Interviewer: The surface this minibinder covers is an exposed strand edge, with flanking loops and helices, on an SprT-like domain-containing protein from the Patescibacteria group.

The target sequence is: MVSSAKNYQRSNRITAVKLPLGDTAISHARNLLTLKDLGQRQTLGQSLLDELCDAAAIDIVNVKVSDTQQYHRRRGGRVVFKQYGYYRPRSRYIYIQNRTAVRGQVLAAKTFLDTLLHEWLHHYDTLKLGLNSIHTAGFYHRLKHLKMKLGIS

The 68-residue starting binder is: QLYEQFRFVLEKEDGTSAIIDVSTNETKSQIYAKTKKAVKKVLGPGASEKEIDELSDEVLARIMDIIQ

Co-folded model of the target and the binder:
Amino acid sequence: MVSSAKNYQRSNRITAVKLPLGDTAISHARNLLTLKDLGQRQTLGQSLLDELCDAAAIDIVNVKVSDTQQYHRRRGGRVVFKQYGYYRPRSRYIYIQNRTAVRGQVLAAKTFLDTLLHEWLHHYDTLKLGLNSIHTAGFYHRLKHLKMKLGIS
Amino acid sequence: QLYEQFRFVLEKEDGTSAIIDVSTNETKSQIYAKTKKAVKKVLGPGASEKEIDELSDEVLARIMDIIQ
Repeated sequence: MVSSAKNYQRSNRITAVKLPLGDTAISHARNLLTLKDLGQRQTLGQSLLDELCDAAAIDIVNVKVSDTQQYHRRRGGRVVFKQYGYYRPRSRYIYIQNRTAVRGQVLAAKTFLDTLLHEWLHHYDTLKLGLNSIHTAGFYHRLKHLKMKLGIS
Repeated sequence: QLYEQFRFVLEKEDGTSAIIDVSTNETKSQIYAKTKKAVKKVLGPGASEKEIDELSDEVLARIMDIIQ
């Protein structure tokens, strides 16, 4: 059994991703920085993650992009709480929200892409690195490196 | 056991927002610390300690309900 402390230390020591990315993945990421439409984000988001999984030689993860308005108002309606994304490793499933919590406006493309890549990196950690993925300094270094390789940092 | 991953956001109408990233291995205390930091960011420097604590407790309770 891998201890919690050993898992944490491994996550921190690995600061880069091993991804031989081609032009297709880079192009998908660039195009996602310009898209707002739900259907286009769903299709291209899935296509980008398929390219990333192929590059990492790991099983695909399914992406669902949602337009649902889900928020939890507080007394006075000043602050709204919402799920913007999640990753379930056993079902190999990523959920990404397409709209802001408060006004239900289409999420900024950079925020959408950042959330998508953040959740995918948990998939990479799980299947490629054999980690129980957690939010360590190493995780965020790997995320920064991934964005750099995609030409979007 | 494989940890599930959640990204939550707190937002105000003026567009101020903060992200709370949670892995299901985290303790309630660890999640509370992240929550309080996000709440302070969203409420701003003029917020009272009571206001911060009340919103933090409420947000934490919702996070715990979702990730269980």

How do they fit together?

Designer: The binder's first strand pairs with the target's Val80 to Tyr87 stretch, its second strand lies by target His135, and its second helix covers target Val79 and Phe81. All the structures and changes in binding are computed, not measured. Each variant mutates the template, meaning the best binder so far.

Interviewer: Take Glu4Phe/Glu13Gln, both in loops. Glu4 forms a salt bridge with target Arg88, while Glu13 touches target Val102 and Arg103.

Designer: The pair is predicted to bind more weakly. Phe4 rests against target Arg88 and Pro89 with no salt bridge, and Gln13 trades target Arg103 for Arg78. Removing acids near arginines may be the cost, though neither mutation is isolated.

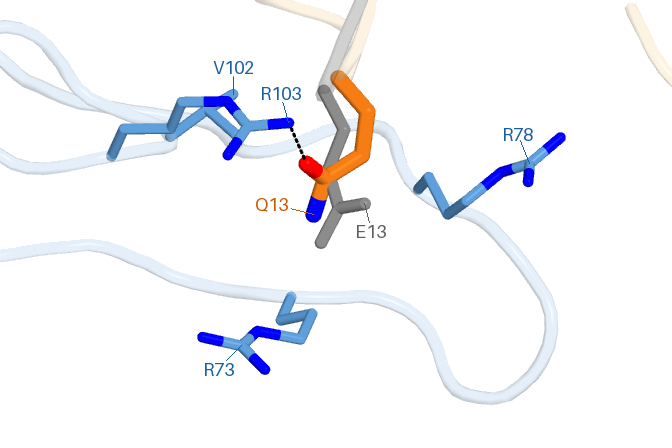
Glu13Gln near target Arg73, Arg78, Val102 and Arg103, with the old side chain gray, the new one orange and target residues blue. Only one of the repeated predictions is pictured each time, with dashes for its possible hydrogen bonds; the text goes by what most predictions agree on, which may be fewer bonds.

Interviewer: What about Asp21Ser/Glu58Arg? Asp21, on the second strand, touches target His118 and His135; Glu58, on the second helix, pairs with target Arg74.

Designer: That is expected to hurt. Ser21 keeps only the His135 contact, and Arg58 finds no steady partner. Placing a positive charge beside the target's arginine plausibly contributes.

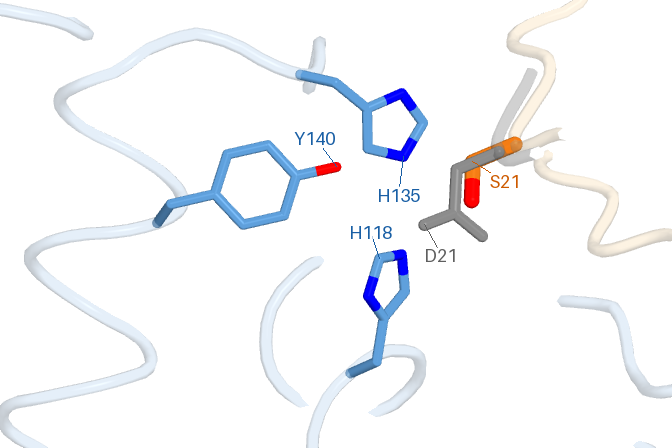
Asp21Ser beside target His118, His135 and Tyr140.

Interviewer: Glu4Asp/Gln5Asn/Glu54Asp shortens three side chains. Glu4 pairs with target Arg88, first-strand Gln5 contacts target Tyr87, His122 and Ser133, and helical Glu54 has no lasting contact.

Designer: This variant is predicted to bind more tightly and becomes the template. Asp4 keeps the salt bridge, and Asp54 stays unengaged. Asn5 retains the hydrogen bonds to the backbone of target Tyr87 and Ser133, and sits against target His122 and His135. The shorter amide may fit better between those histidines.

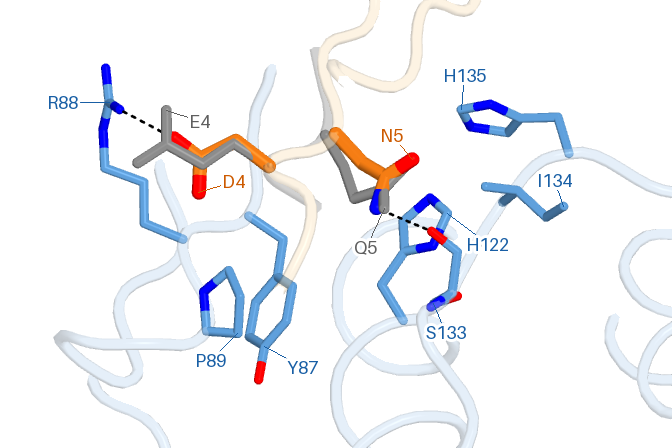
Gln5Asn and Glu4Asp with target Tyr87, Arg88, His122, Ser133 and His135.

Interviewer: And Phe6His, where the first strand leans on target Tyr86?

Designer: It is expected to enhance affinity, so it joins the template. His6 still lies against that tyrosine and adds a hydrogen bond to target Gln83. A ring with polar nitrogens apparently serves both neighbours.

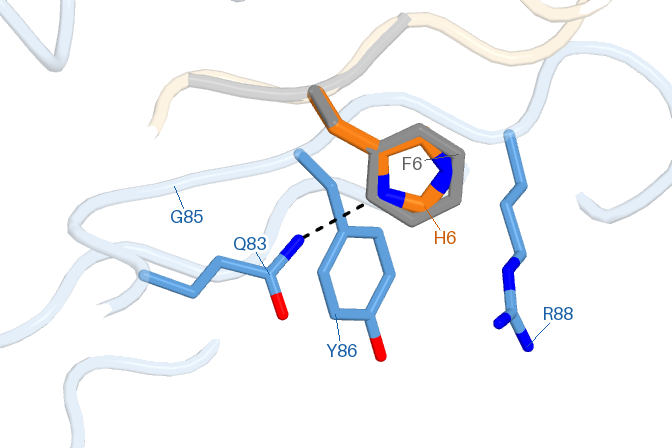
Phe6His beside target Gln83 and Tyr86.

Interviewer: Consider Asp4Met/Arg7Gln/Arg62Asp. Asp4 pairs with target Arg88, first-strand Arg7 engages target Asp114 and His118, and helical Arg62 rests on target His72 and Phe81.

Designer: Predicted binding is far weaker. The salt bridges at binder positions 4 and 7 disappear. Gln7 keeps the strand pairing but bonds to target Thr115 instead of His118, and Asp62 touches only target Phe81. Lost charge pairing is a likely cause, but the blame can't be apportioned.

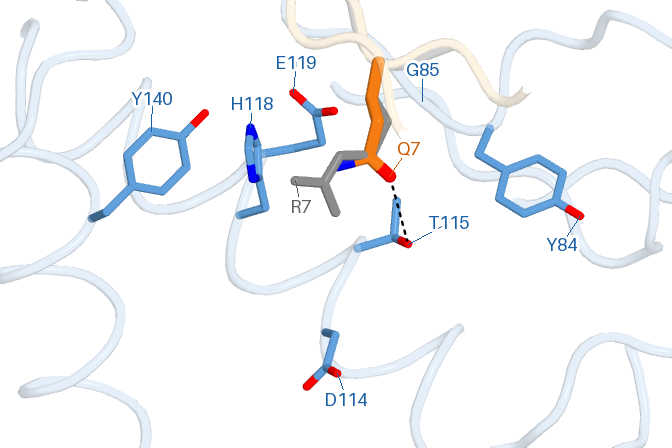
Arg7Gln among target Tyr84, Asp114, Thr115 and His118.

Interviewer: Asn5Gln restores the original residue where Asn5 lies against target His122 and His135. What happens?

Designer: The reversal is predicted to be deleterious. Gln5 keeps the main hydrogen bonds but leans on target Tyr87 instead of His135. That supports a better fit for asparagine and suggests it contributed to the earlier triple mutation's gain.

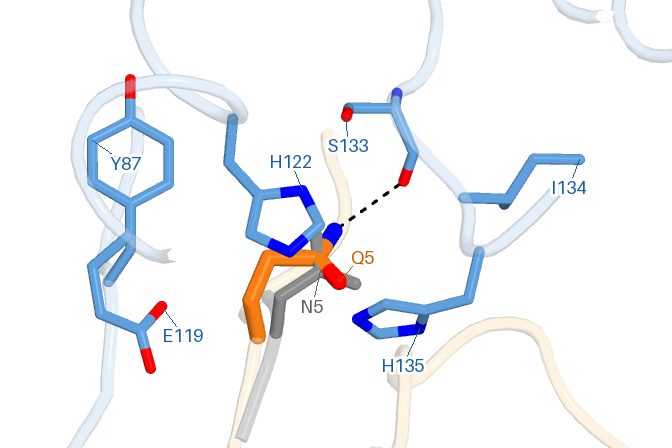
Asn5Gln with target Tyr87, His122, Ser133 and His135.

Interviewer: How does Tyr3Thr fare? This loop tyrosine lies against target Asn132 and Ile134, and its backbone bonds to that asparagine.

Designer: It scores below the template. Thr3 adds a hydrogen bond to target Asn132 but loses contact with Ile134. A small polar group probably can't replace the ring's broad packing surface.

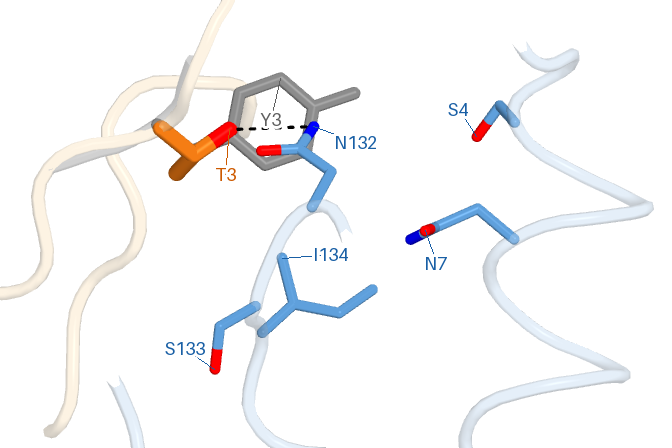
Tyr3Thr near target Asn132, Ser133 and Ile134.

Interviewer: Glu11Trp changes a first-strand residue that hydrogen-bonds to target Tyr84 and the Ala101 backbone, and touches Val102. The prediction?

Designer: It is expected to reduce affinity. Trp11 preserves strand pairing with target Val80 and the Val102 contact, but the side-chain hydrogen bonds go. The site seems to want an acceptor, which a carboxylate supplies and an indole doesn't.

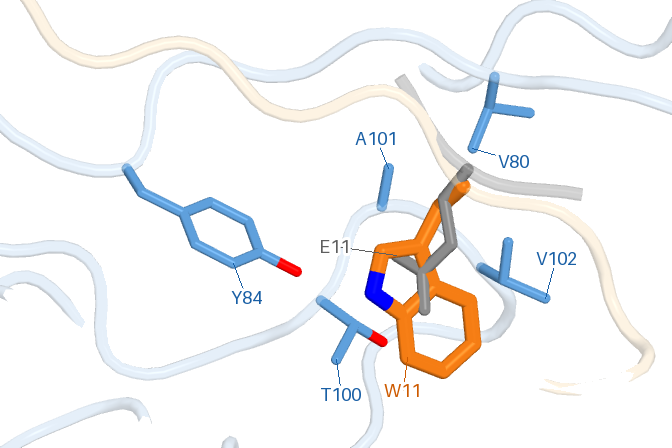
Glu11Trp beside target Val80, Tyr84, Ala101 and Val102.

Interviewer: What of Arg62Tyr, where the second helix meets target His72 and Phe81?

Designer: It is predicted to be neutral, so the template keeps arginine. Tyr62 touches target Arg73, Phe81 and Lys82 and bonds to the Gln83 backbone. Meanwhile, binder Phe8 and Ile63 lose contact with target Phe81, so gains and losses may cancel.

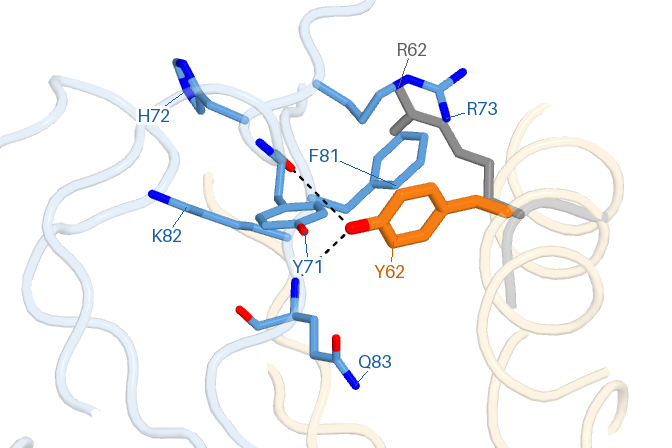
Arg62Tyr among target His72, Arg73, Phe81, Lys82 and Gln83.

Interviewer: Tyr3Met puts a flexible chain in place of the ring against target Asn132 and Ile134. How does that compare?

Designer: Weaker binding is predicted. Met3 touches both residues, but its backbone hydrogen bond to target Asn132 is gone, and binder Ser23 leaves target Ile134. Tyrosine may be better at providing packing and backbone placement together.

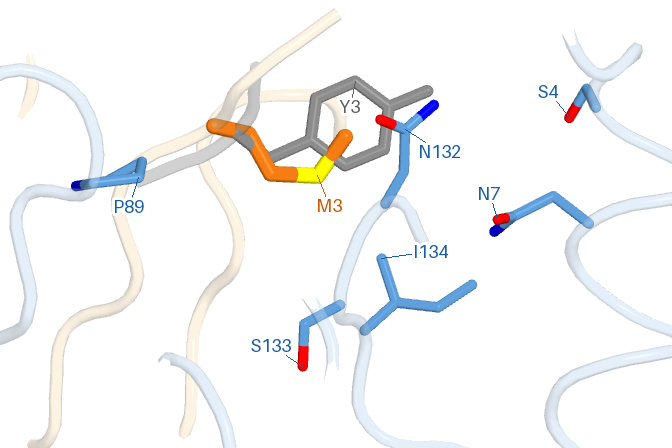
Tyr3Met with target Pro89, Asn132 and Ile134.

Interviewer: And Asp21Thr? In this template, Asp21 touches target His135 and hydrogen-bonds to Tyr140.

Designer: The mutation is expected to hurt. Thr21 keeps the histidine contact but loses the tyrosine bond, and binder Tyr3, Arg7 and Ser23 also shed contacts. As with serine earlier, a hydroxyl seems a poor substitute for the carboxylate.

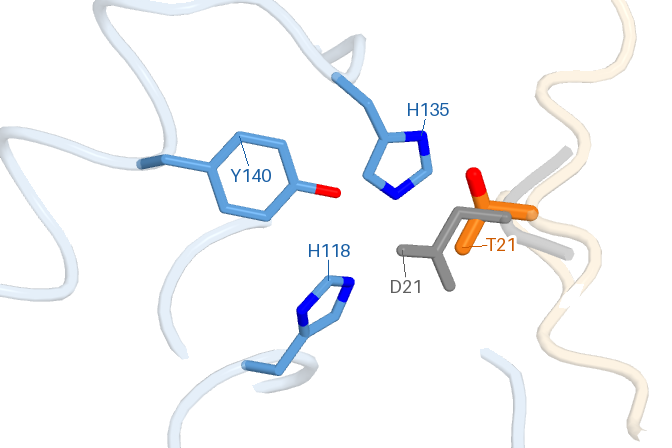
Asp21Thr near target His118, His135 and Tyr140.

Interviewer: Arg62Met removes the charge from the side chain lying on target His72 and Phe81. Does that matter?

Designer: Predicted affinity is essentially unchanged, and the template stays. Met62 touches the same residues, suggesting that arginine contributes here through its long chain more than its charge.

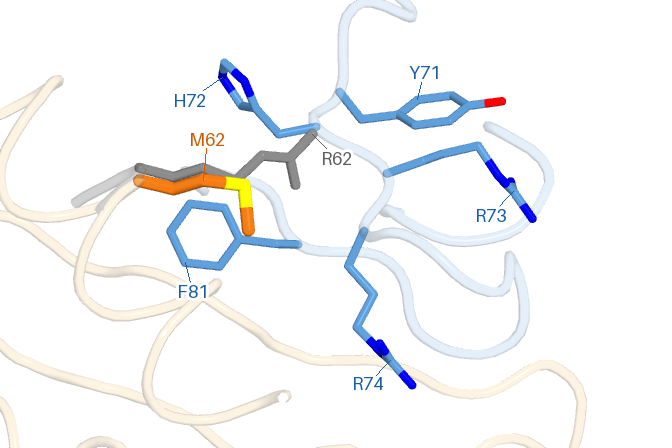
Arg62Met beside target His72 and Phe81.

Interviewer: Take Tyr3Asp/Lys12Gly/Leu43Val. Tyr3 covers target Asn132 and Ile134, first-strand Lys12 rests on target Val79, and Leu43, in the first helix, only grazes that valine.

Designer: This scores far below the template. Asp3 bonds to target Asn132 but loses Ile134, Gly12 scarcely reaches the target, and Val43 gains a backbone bond to target Arg78. Lost packing and a strand loosened by glycine could both contribute.

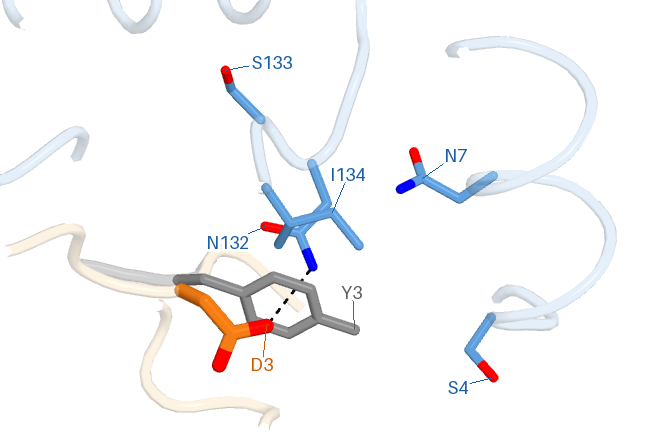
Tyr3Asp near target Asn132, Ser133 and Ile134.

Interviewer: What does Asp4Leu do by itself, at the salt bridge with target Arg88?

Designer: It is predicted to be strongly deleterious. Leu4 settles against target Pro89 instead, while binder His6 loses target Tyr86 and binder Lys12 loses target Val79. This single mutation suggests that the charge pair anchors the loop and helps seat the adjoining strand.

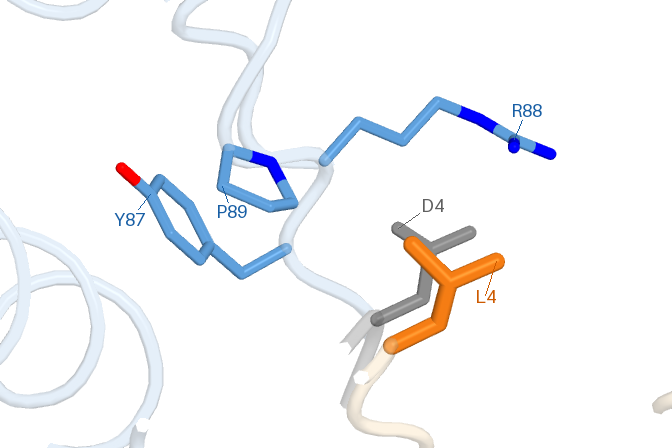
Asp4Leu with target Tyr87, Arg88 and Pro89.

Interviewer: How about Asp4Gln/His6Ser/Arg62Gln? Their present target partners are Arg88 for Asp4, Gln83 and Tyr86 for His6, and His72 and Phe81 for Arg62.

Designer: Together they are expected to reduce affinity sharply. Gln4 shifts to target Pro89, Ser6 keeps the Gln83 bond without the Tyr86 packing, and Gln62 retains only the Phe81 contact. The binder's opening loop also loses its backbone bonds to target Asn132. This fits a need for an acid at position 4, though the other mutations may add to the loss.

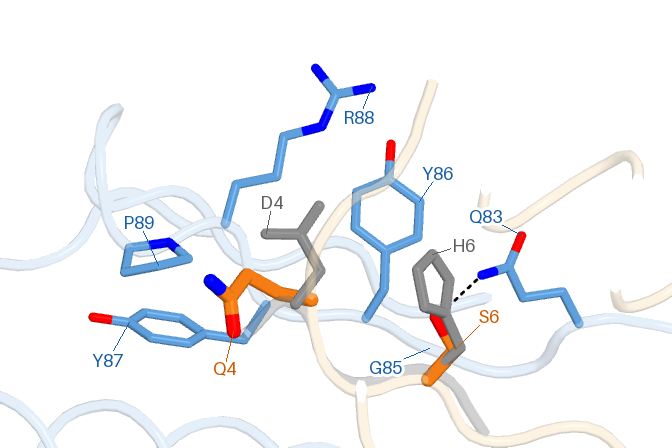
His6Ser and Asp4Gln among target Gln83, Tyr86, Arg88 and Pro89.

Interviewer: Asp4Glu/Val59Tyr lengthens the acid facing target Arg88 and enlarges a second-helix residue touching target Phe81. What follows?

Designer: The pair is predicted to be beneficial, and both enter the template. Glu4 maintains the salt bridge. Tyr59 spreads across target His72, Val79 and Phe81 and bonds to the Val79 backbone, while binder Glu58 gains a hydrogen bond to target His72. The tyrosine's reach is a plausible explanation, but no variant isolates it.

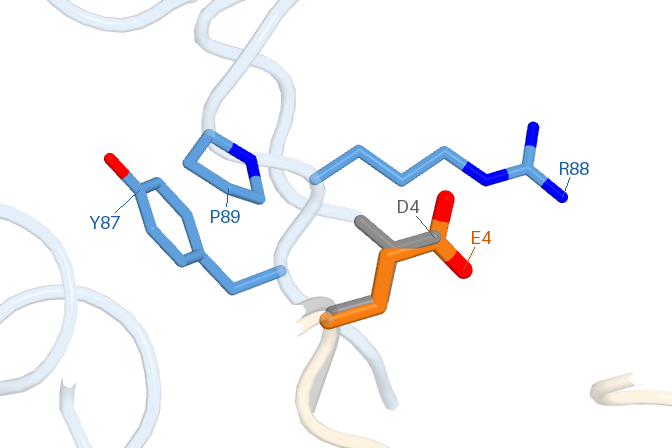
Asp4Glu beside target Tyr87, Arg88 and Pro89.

Interviewer: And Asp21Ala/Glu58Arg/Tyr59Pro? Asp21 contacts target His135 and Tyr140, Glu58 engages target His72 and Arg74, and Tyr59 covers the patch just described.

Designer: That variant is predicted to bind much more weakly. Ala21 loses the Tyr140 bond, Arg58 makes no lasting contact, and Pro59 touches only target Phe81. Proline may also distort the helix, compounding the charge reversal next door.

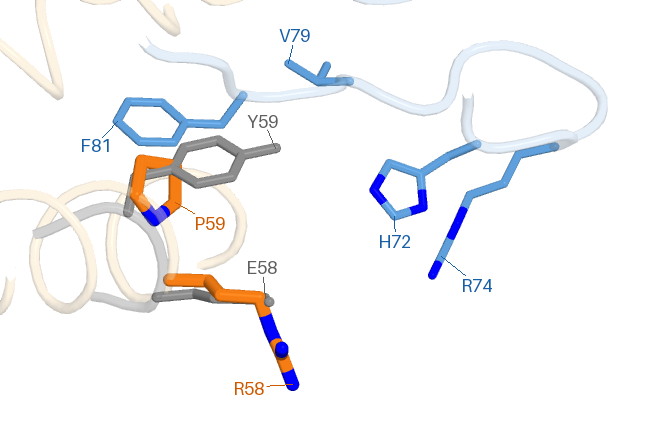
Tyr59Pro and Glu58Arg with target His72, Arg74, Val79 and Phe81.

Interviewer: Which design comes out best overall?

Designer: The one carrying Gln5Asn/Phe6His/Glu54Asp/Val59Tyr, with position 4 back at glutamate. It is predicted to bind far more tightly than the start, and its interface is modelled with confidence.

Its sequence is: QLYENHRFVLEKEDGTSAIIDVSTNETKSQIYAKTKKAVKKVLGPGASEKEIDDLSDEYLARIMDIIQ

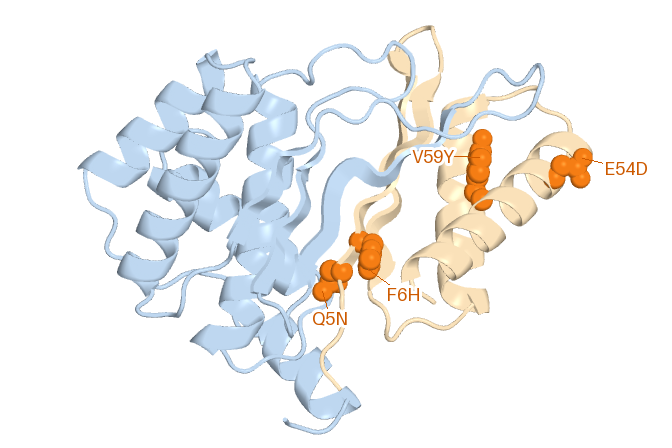
The whole final complex, with the target pale blue, the binder pale orange and side chains that differ from the start as orange spheres.

Interviewer: So what does this target want from a binder?

Designer: The predictions favor a strand paired with the target's edge through the backbone of binder positions 5, 7, 9 and 11. Around it, they favor tyrosine at 3, an acid at 4 facing target Arg88, a short amide at 5, a polar ring at 6, and carboxylates at 11 and 21 to accept hydrogen bonds. Arginine at 7, glutamate at 58 and tyrosine at 59 also look useful, though that evidence comes from combined mutations. Position 62 tolerates other large side chains that cover target Phe81.

They disfavor removing those acids or replacing the ring at 3. Less certainly, they argue against a positive charge facing target Arg74, glycine in the pairing strand and proline in the contacting helix.